A phenylalanine near the C-terminus of the target, an XRE family transcriptional regulator from Brevundimonas, lies against several light-chain side chains of the starting antibody Fv. The effects described here, like the structures, come from computation rather than measurement and may not hold for real binding.

Target: MGWEKIIGGNLRRFRQARGMTQEGLAAEVHLDVRQIGRIERGQSFPSIGLLVHLSEILCVQPGQFFEREP

Starting Fv: VH: EVQLLESGGGLVQPGGSLRLSCAASGFIFSFAVMNWVRQAPGKGLEWVSSIYPRSGKTYYADSVKGRFTISRDNSKNTLYLQMNSLRAEDTAVYYCAGLDISSGMDVWGQGTTVTVSS VL: DIQMTQSPSSLSASVGDRVTITCRSSQRIIIALNWYQQKPGKAPKLLIFVASNLQSGVPSRFRGSGSETDFTLTISGLQPEDSATYYCQQFYSYPLTFGGGTKVEIK

A model of the two together, with the target as the first chain:
């Protein structure tokens, strides 16, 4: 079960690169901060609508969420 | 019930303009990434444009850039497509489609037909 | 731009058959691929998202697989209501692109 961890790690990395807190990101996408935390820890698979929206907020292409970390 | 209802299609001459509307209900429109997708008669699906709910960032297929403008009015739960400088190859059924963040639900309208001919 | 190539363009099969539709991307899209079903005169409907995830309300006879550039939609035990055109669509990067479609007909 690797995709949740890959997506979560990328979300955390992209968020931190933008200098955003989990709370700040949650506000931008209208979610509970605990849901952002679950996604980043690989404990939840985000919906396609959420992934696409997160990609805009974080200024990445949607497919970058599936890239393995270097 | 979740619905998207397109309107504004019709017959128009080349070089003309039309504005399509898409009325949304039954989901939180202001949280949804919205899209226009078209289908020429007897052909496959073609993505036309997307607009993001908060930033309002827009994306366009190369075939429509500079001629079409996607916009949204979150207070009216309505998506728009302004189509200018229409060409025969723009003839298609135009679908409004959305991705709901909370449910992950894929929502499509019934389509509205645009015919561009002399 | 990422081109999506589907094969076959059409097929004819009997109820109960196992049907396989393929989709190939011109560039690596990892798992950023959706499958849609469209019945004549109707809007498309999402079947499979992110390569292999079954959309809610879609029968379990539909299965998506593949990654990188090569993807497959499989219908195990074809039913009369599965007569439709199927499209793959990448969402790795803009512009978003669809495959050319595969028309599935019942014999």
């Amino acid at each position: 079960m690797g995709w949740e961890k890959i997506i979560g790690g990328n979300l955390r990395r992209f968020r931190q690169a933008r200098g955003m807190t989990q709370e700040g990101l949650a506000a931008e996408v209208h979610l509970d901060v605990r849901q952002i935390g679950r996604i980043e820890r690989g404990q939840s698979f985000p919906s396609i609508g959420l992934l696409v929206h997160l990609s805009e907020i974080l200024c990445v292409q949607p497919g970058q969420f599936f890239e393995r970390e270097p | 019930e979740v619905q998207l209802l397109e309107s504004g299609g019709g017959l128009v001459q080349p070089g003309g303009s039309l504005r399509l509307s898409c009325a949304a209900s039954g989901f939180i429109f202001s949280f949804a990434v919205m899209n226009w997708v078209r289908q020429a008669p007897g052909k496959g699906l073609e993505w036309v444009s997307s607009i993001y709910p908060r930033s309002g960032k827009t994306y366009y297929a190369d075939s429509v850039k500079g001629r079409f403008t996607i916009s949204r009015d979150n207070s009216k739960n309505t998506l728009y497509l302004q189509m200018n400088s229409l060409r025969a190859e723009d003839t298609a059924v135009y679908y409004c489609a959305g991705l709901d963040i909370s449910s992950g639900m894929d929502v499509w309208g019934q389509g509205t037909t645009v015919t561009v001919s002399s | 731009d990422i081109q999506m190539t589907q094969s076959p363009s059409s097929l004819s099969a009997s109820v109960g058959d196992r049907v396989t539709i393929t989709c190939r991307s011109s560039q690596r899209i990892i798992i950023a691929l959706n499958w849609y079903q469209q019945k004549p005169g109707k809007a498309p409907k999402l079947l499979i998202f992110v390569a292999s995830n079954l959309q809610s309300g879609v029968p379990s006879r539909f299965r998506g697989s593949g990654s990188e550039t090569d993807f497959t939609l499989t219908i195990s035990g074809l039913q009369p209501e599965d007569s439709a055109t199927y499209y793959c669509q990448q969402f790795y990067s803009y512009p978003l692109t669809f495959g050319g479609g595969t028309k599935v007909e019942i014999k």

Numbering is sequential along each chain. HC and LC mark the antibody's heavy and light chains, and residues with neither label belong to the target. The LC covers that phenylalanine, Phe66, along with Trp3 and Glu67, while the HC meets the helix bearing Val52, His53 and Glu56. Each variant is built on the running best, initially the starting Fv.

## HC Tyr52Leu and LC Ile30Ala

The predicted effect of HC Tyr52Leu with LC Ile30Ala on binding is strongly negative. In CDR-H2, tyrosine touches Val52, His53 and Glu56, whereas leucine reaches only Glu56. In CDR-L1, alanine keeps Trp3 and Phe66 but loses Glu67. HC Ile101 gains Gly49, but HC Lys57 leaves Glu56 and the LC Arg28 salt bridge to Glu67 breaks. Neither substitution can be blamed individually, and both are dropped.

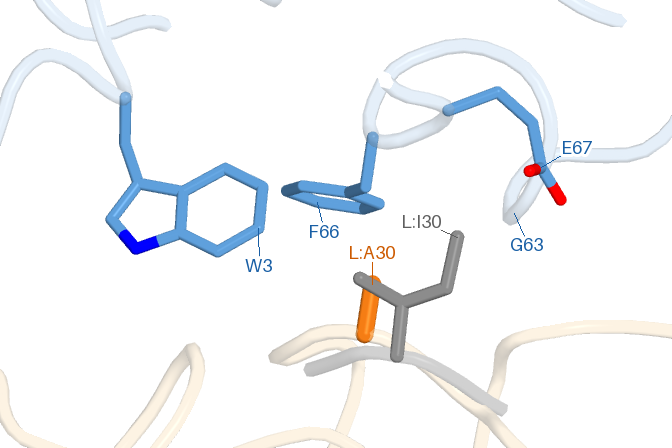
LC Ile30Ala beside Trp3, Phe66 and Glu67, with the old side chain gray, the new one orange and target residues blue. In every panel, a dashed line is a polar contact in that particular model; the text counts only contacts that most of the models share.

## HC Phe31His and HC Asp106Glu

When introduced together, HC Phe31His and HC Asp106Glu are predicted to improve binding. The CDR-H1 histidine rests on His30 as phenylalanine does, and neither acid at the CDR-H3 position keeps a steady hold on the target. The contacts do not explain the gain or show which substitution supplies it. Both enter the running best.

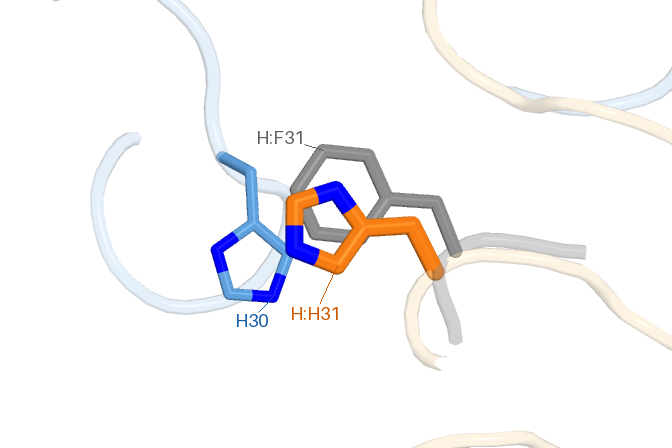
HC Phe31His next to His30.

## HC Ser55Met

Relative to the running best, HC Ser55Met is expected to bind about the same. The CDR-H2 serine hydrogen bonds to Glu56, while methionine has no hydroxyl and finds no lasting contact. That bond appears dispensable, and serine stays.

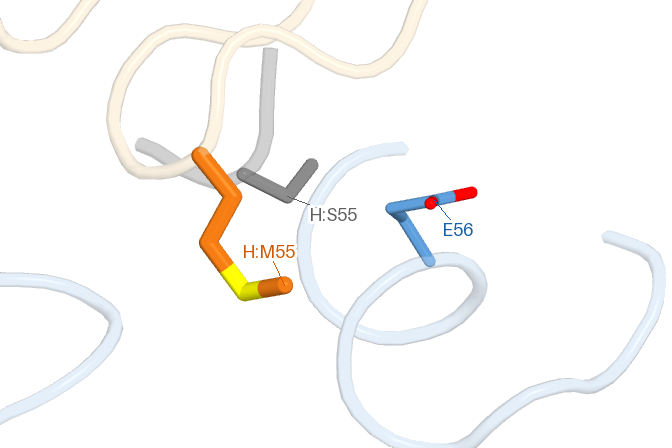
HC Ser55Met near Glu56.

## HC Gly104Gln

The predicted affinity conferred by HC Gly104Gln exceeds that of the running best. The CDR-H3 glycine only grazes Ser47. Glutamine lies against Ile48 and hydrogen bonds to its backbone, probably because it has both the length to reach and an amide to pair with the main chain. The substitution is carried forward.

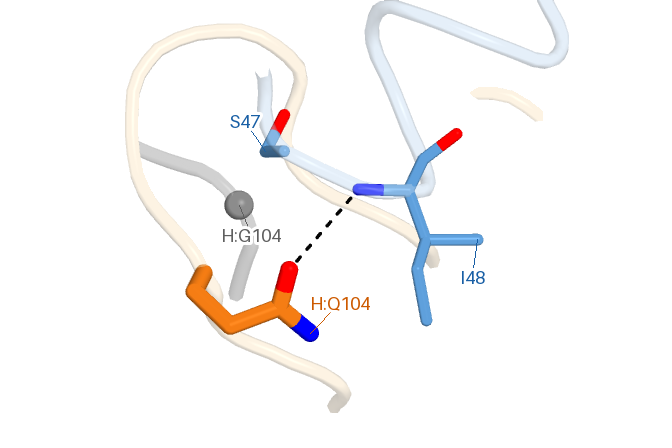
HC Gly104Gln with Ser47 and Ile48.

## HC Lys57Glu

The modelled effect of HC Lys57Glu on binding is roughly neutral. Both side chains lie against Glu56 from CDR-H2, although glutamate brings a like charge close to it. The position seems rather insensitive to charge, perhaps because water screens the repulsion. Lysine is retained.

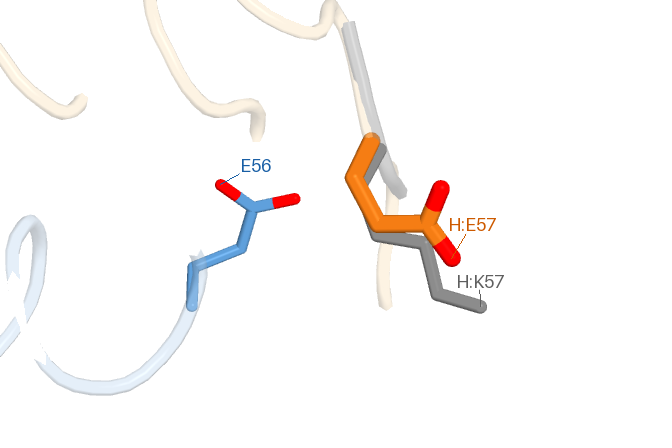
HC Lys57Glu alongside Glu56.

## LC Ala32Phe

In this binder, LC Ala32Phe is predicted to impair binding severely. The CDR-L1 alanine sits directly on Phe66, and with phenylalanine in its place the complex cannot be modelled reliably. The likely reason is that a space suited to a methyl group cannot take a ring. Alanine stays.

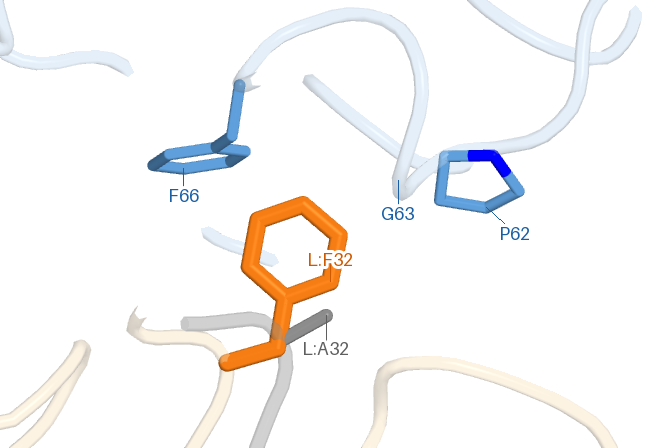
LC Ala32Phe with Pro62, Gly63 and Phe66.

## HC Tyr59Phe and LC Ala32Arg

Compared with the running best, HC Tyr59Phe with LC Ala32Arg is expected to bind far worse. No trustworthy binding arrangement emerges, so new contacts cannot be read. Phenylalanine lacks the hydroxyl through which HC Tyr59, in CDR-H2, bonds to Glu56, and arginine puts a long, charged chain where alanine meets Phe66. The preceding variant makes crowding at LC position 32 the likelier cause, though this pair does not isolate it. Both are discarded.

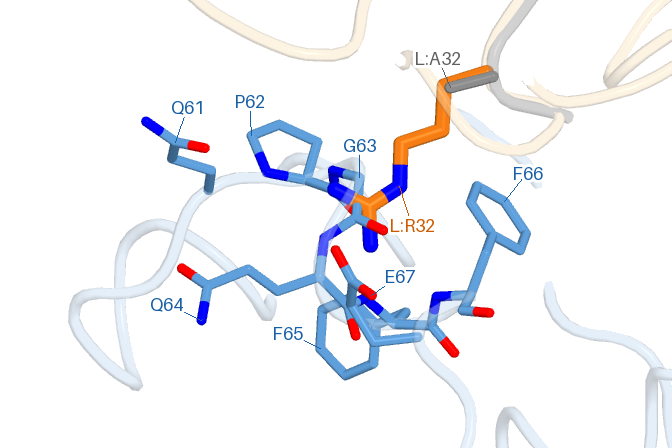
LC Ala32Arg, overlaid on the earlier design's pose, beside the target stretch from Gln61 to Glu67.

## HC Arg54Tyr

The computed affinity with HC Arg54Tyr roughly equals that of the running best. The CDR-H2 arginine forms a salt bridge with Glu28, whereas tyrosine settles against His30 and His53. Ring packing plausibly makes up for the lost ion pair. Arginine remains.

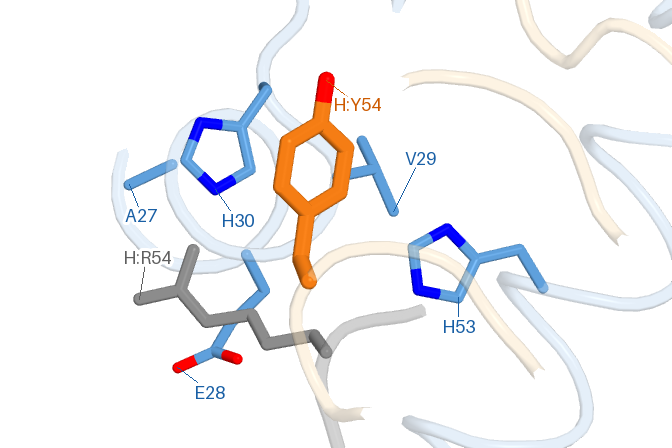
HC Arg54Tyr among Glu28, His30 and His53.

## HC Arg54Asp and LC Phe91Trp

The predicted effect of HC Arg54Asp with LC Phe91Trp is about neutral. Aspartate gives up the Glu28 salt bridge and hydrogen bonds to His30 and His53. In CDR-L3, tryptophan keeps the phenylalanine's contacts with Ile48 and Phe66 and adds Pro62. There appears to be room for the larger ring, but a gain at one position could mask a loss at the other. Neither is kept.

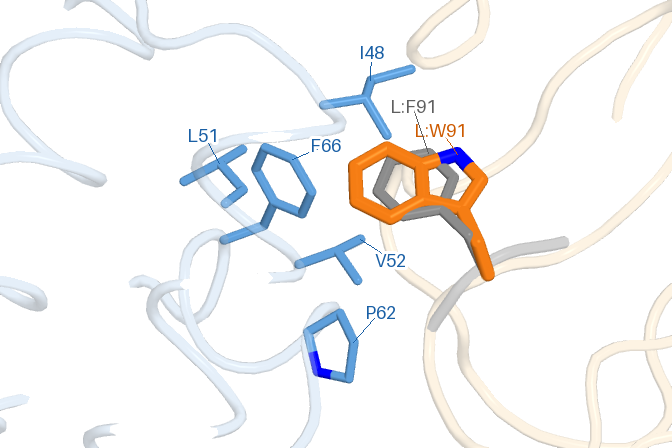
LC Phe91Trp with Ile48, Pro62 and Phe66.

## HC Ser102Phe

Once introduced, HC Ser102Phe has little modelled effect on binding. The CDR-H3 serine only brushes Leu31, and phenylalanine makes fuller hydrophobic contact with it. However, LC Val50 loses Phe45, which may cancel the benefit. Serine stays.

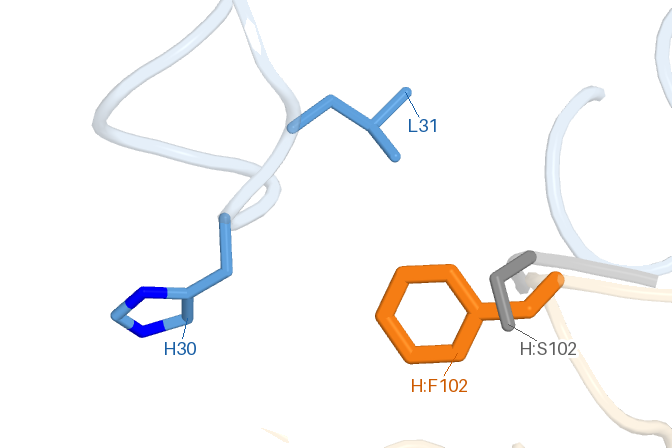
HC Ser102Phe near His30 and Leu31.

## LC Arg28Met

Against the running best, LC Arg28Met is predicted to bind about equally well. Uncharged methionine loses the CDR-L1 salt bridge to Glu67 and forms nothing steady in return. The ion pair seems to contribute little, as is common where water competes for charges. Arginine is retained.

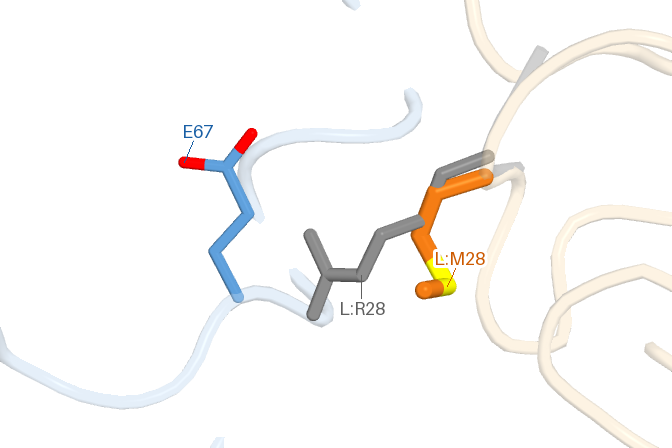
LC Arg28Met near Glu67.

## LC Ile30Val

The expected affinity with LC Ile30Val about matches that of the running best. Valine, one carbon smaller, still touches Trp3 and Phe66 but no longer Glu67. Alanine loses the same contact in the first variant, so that loss alone is unlikely to explain the earlier drop. Isoleucine stays.

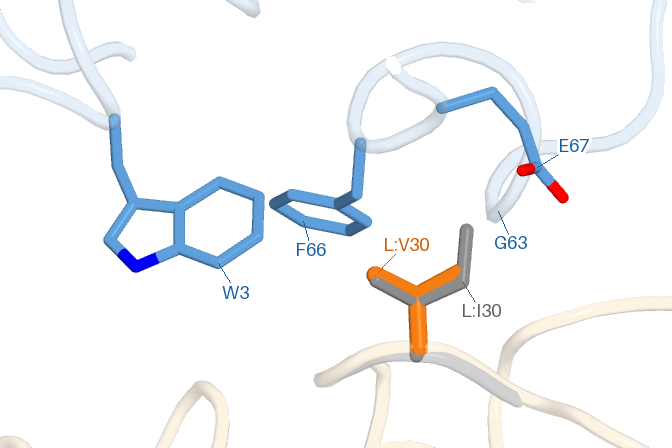
LC Ile30Val with Trp3, Phe66 and Glu67.

## HC Tyr59Trp

The computed effect of HC Tyr59Trp on binding is essentially neutral. The tyrosine's hydrogen bond to Glu56 disappears, and tryptophan has no stable target contact. This further suggests that LC Ala32Arg is what upsets the pair containing HC Tyr59Phe. Tyrosine remains.

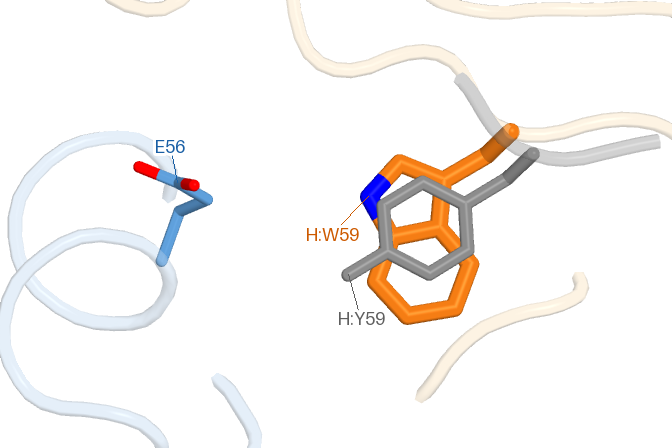
HC Tyr59Trp near Glu56.

## HC Tyr52Pro

When introduced into this binder, HC Tyr52Pro is predicted to improve binding. Proline keeps Glu56 but gives up Val52 and His53, and the neighboring contacts shift. HC Val33 gains Gly49, HC His31 leaves His30, and HC Arg54 moves from Glu28 to pack against and hydrogen bond with His30.

Leucine sheds the same two contacts in the first variant, so a smaller side chain is not a sufficient explanation. Proline restricts the backbone and, next to HC Pro53, may hold CDR-H2 in a better-fitting shape. This variant becomes the running best.

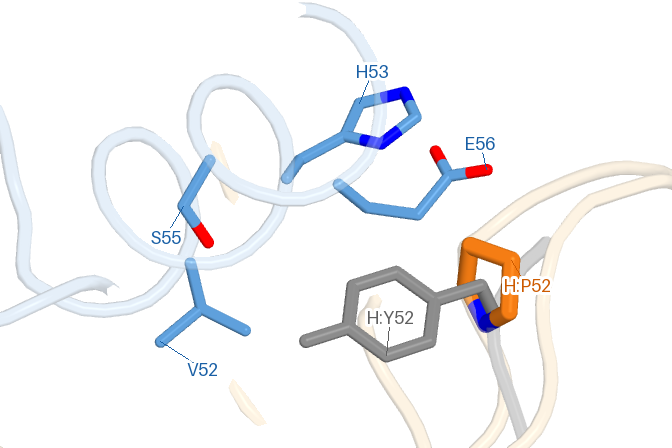
HC Tyr52Pro facing Val52, His53 and Glu56.

## HC Tyr59Asp

Relative to the new running best, HC Tyr59Asp is expected to bind about the same. Tyrosine now simply rests against Glu56, and the shorter aspartate makes no consistent contact. Again the position seems to matter little, and tyrosine stays.

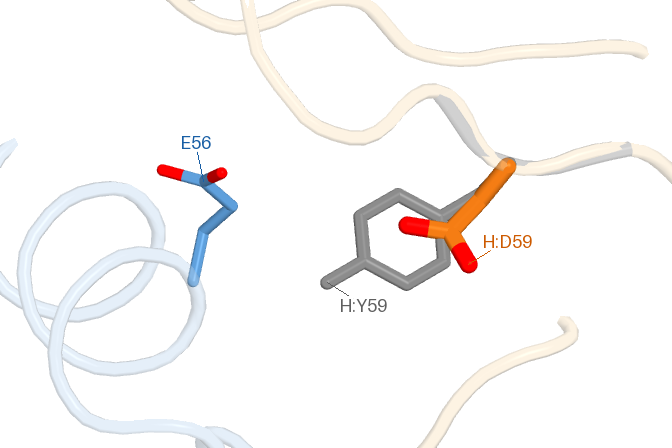
HC Tyr59Asp near Glu56.

## HC Arg54Asp and HC Tyr59Thr

The predicted affinity conferred by HC Arg54Asp with HC Tyr59Thr is about level with that of the running best. Aspartate loses the arginine's hold on His30 and sits near the like charge of Glu28, while threonine loses Glu56. The contacts would suggest a cost, but the result agrees with the tolerance already seen at both positions. Neither is adopted.

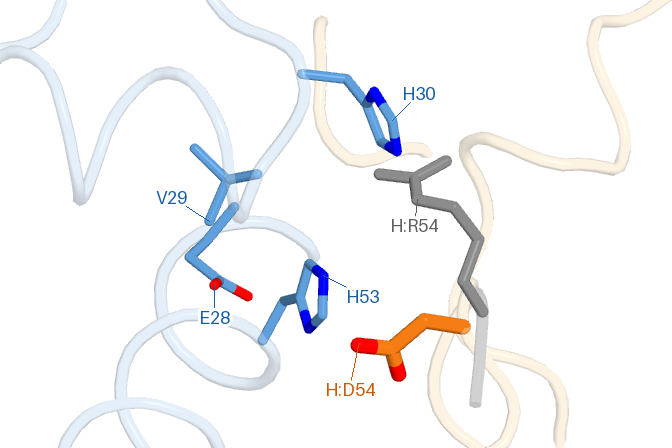
HC Arg54Asp with Glu28, His30 and His53.

## HC Ser103Gly

The modelled effect of HC Ser103Gly on binding is about neutral. Serine and glycine both make only glancing contact with Ser47 from CDR-H3, so the side chain probably adds little. Serine is kept.

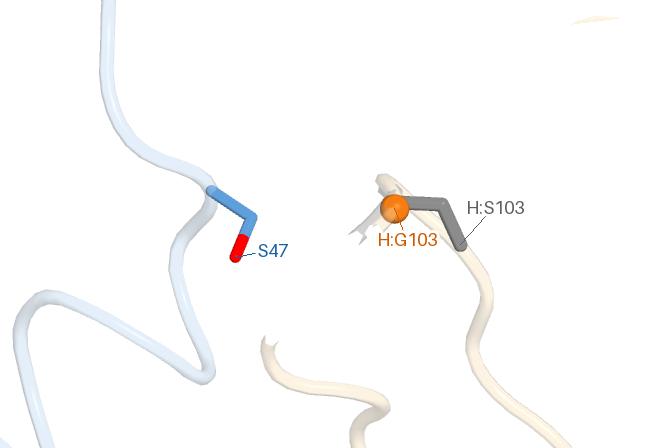
HC Ser103Gly beside Ser47.

## What the predictions favor

The best design overall carries HC Phe31His, Tyr52Pro, Gly104Gln and Asp106Glu, with the LC unchanged. Its interface is modelled with confidence, and it is predicted to bind far better than the starting Fv.

Final Fv: VH: EVQLLESGGGLVQPGGSLRLSCAASGFIFSHAVMNWVRQAPGKGLEWVSSIPPRSGKTYYADSVKGRFTISRDNSKNTLYLQMNSLRAEDTAVYYCAGLDISSQMEVWGQGTTVTVSS VL: DIQMTQSPSSLSASVGDRVTITCRSSQRIIIALNWYQQKPGKAPKLLIFVASNLQSGVPSRFRGSGSETDFTLTISGLQPEDSATYYCQQFYSYPLTFGGGTKVEIK

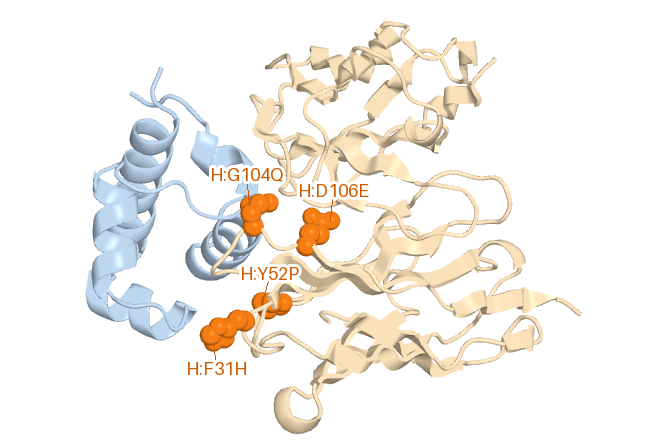
The final complex, with the target pale blue, the binder pale orange and side chains that differ from the start as orange spheres.

The predictions favor a close hydrophobic fit around Phe66, supplied by LC Ile30, Ile31, Ala32, Val50 and Phe91. LC position 32 appears to need a small side chain, so phenylalanine and probably arginine are best avoided there. LC position 30 accepts valine, while the combination of alanine there with HC Leu52 fares badly.

On the HC, the models favor backbone hydrogen bonds around Ser47 and Ile48. HC Asp100 and Ile101 bond to Ser47, the isoleucine also covers Gly49, Leu50 and His53, and a long, polar glutamine at HC position 104 reaches the Ile48 backbone. Proline is preferred to tyrosine at HC position 52. HC His31 and Glu106 are supported only as a pair.

HC positions 54, 55, 57, 59, 102 and 103 and LC position 28 tolerate substitution, and the individual salt bridges and side-chain hydrogen bonds to Glu28, Glu56 and Glu67 tested here seem expendable. This target is predicted to reward snug packing, bonds to its backbone and a well-shaped CDR-H2 more than charge pairing.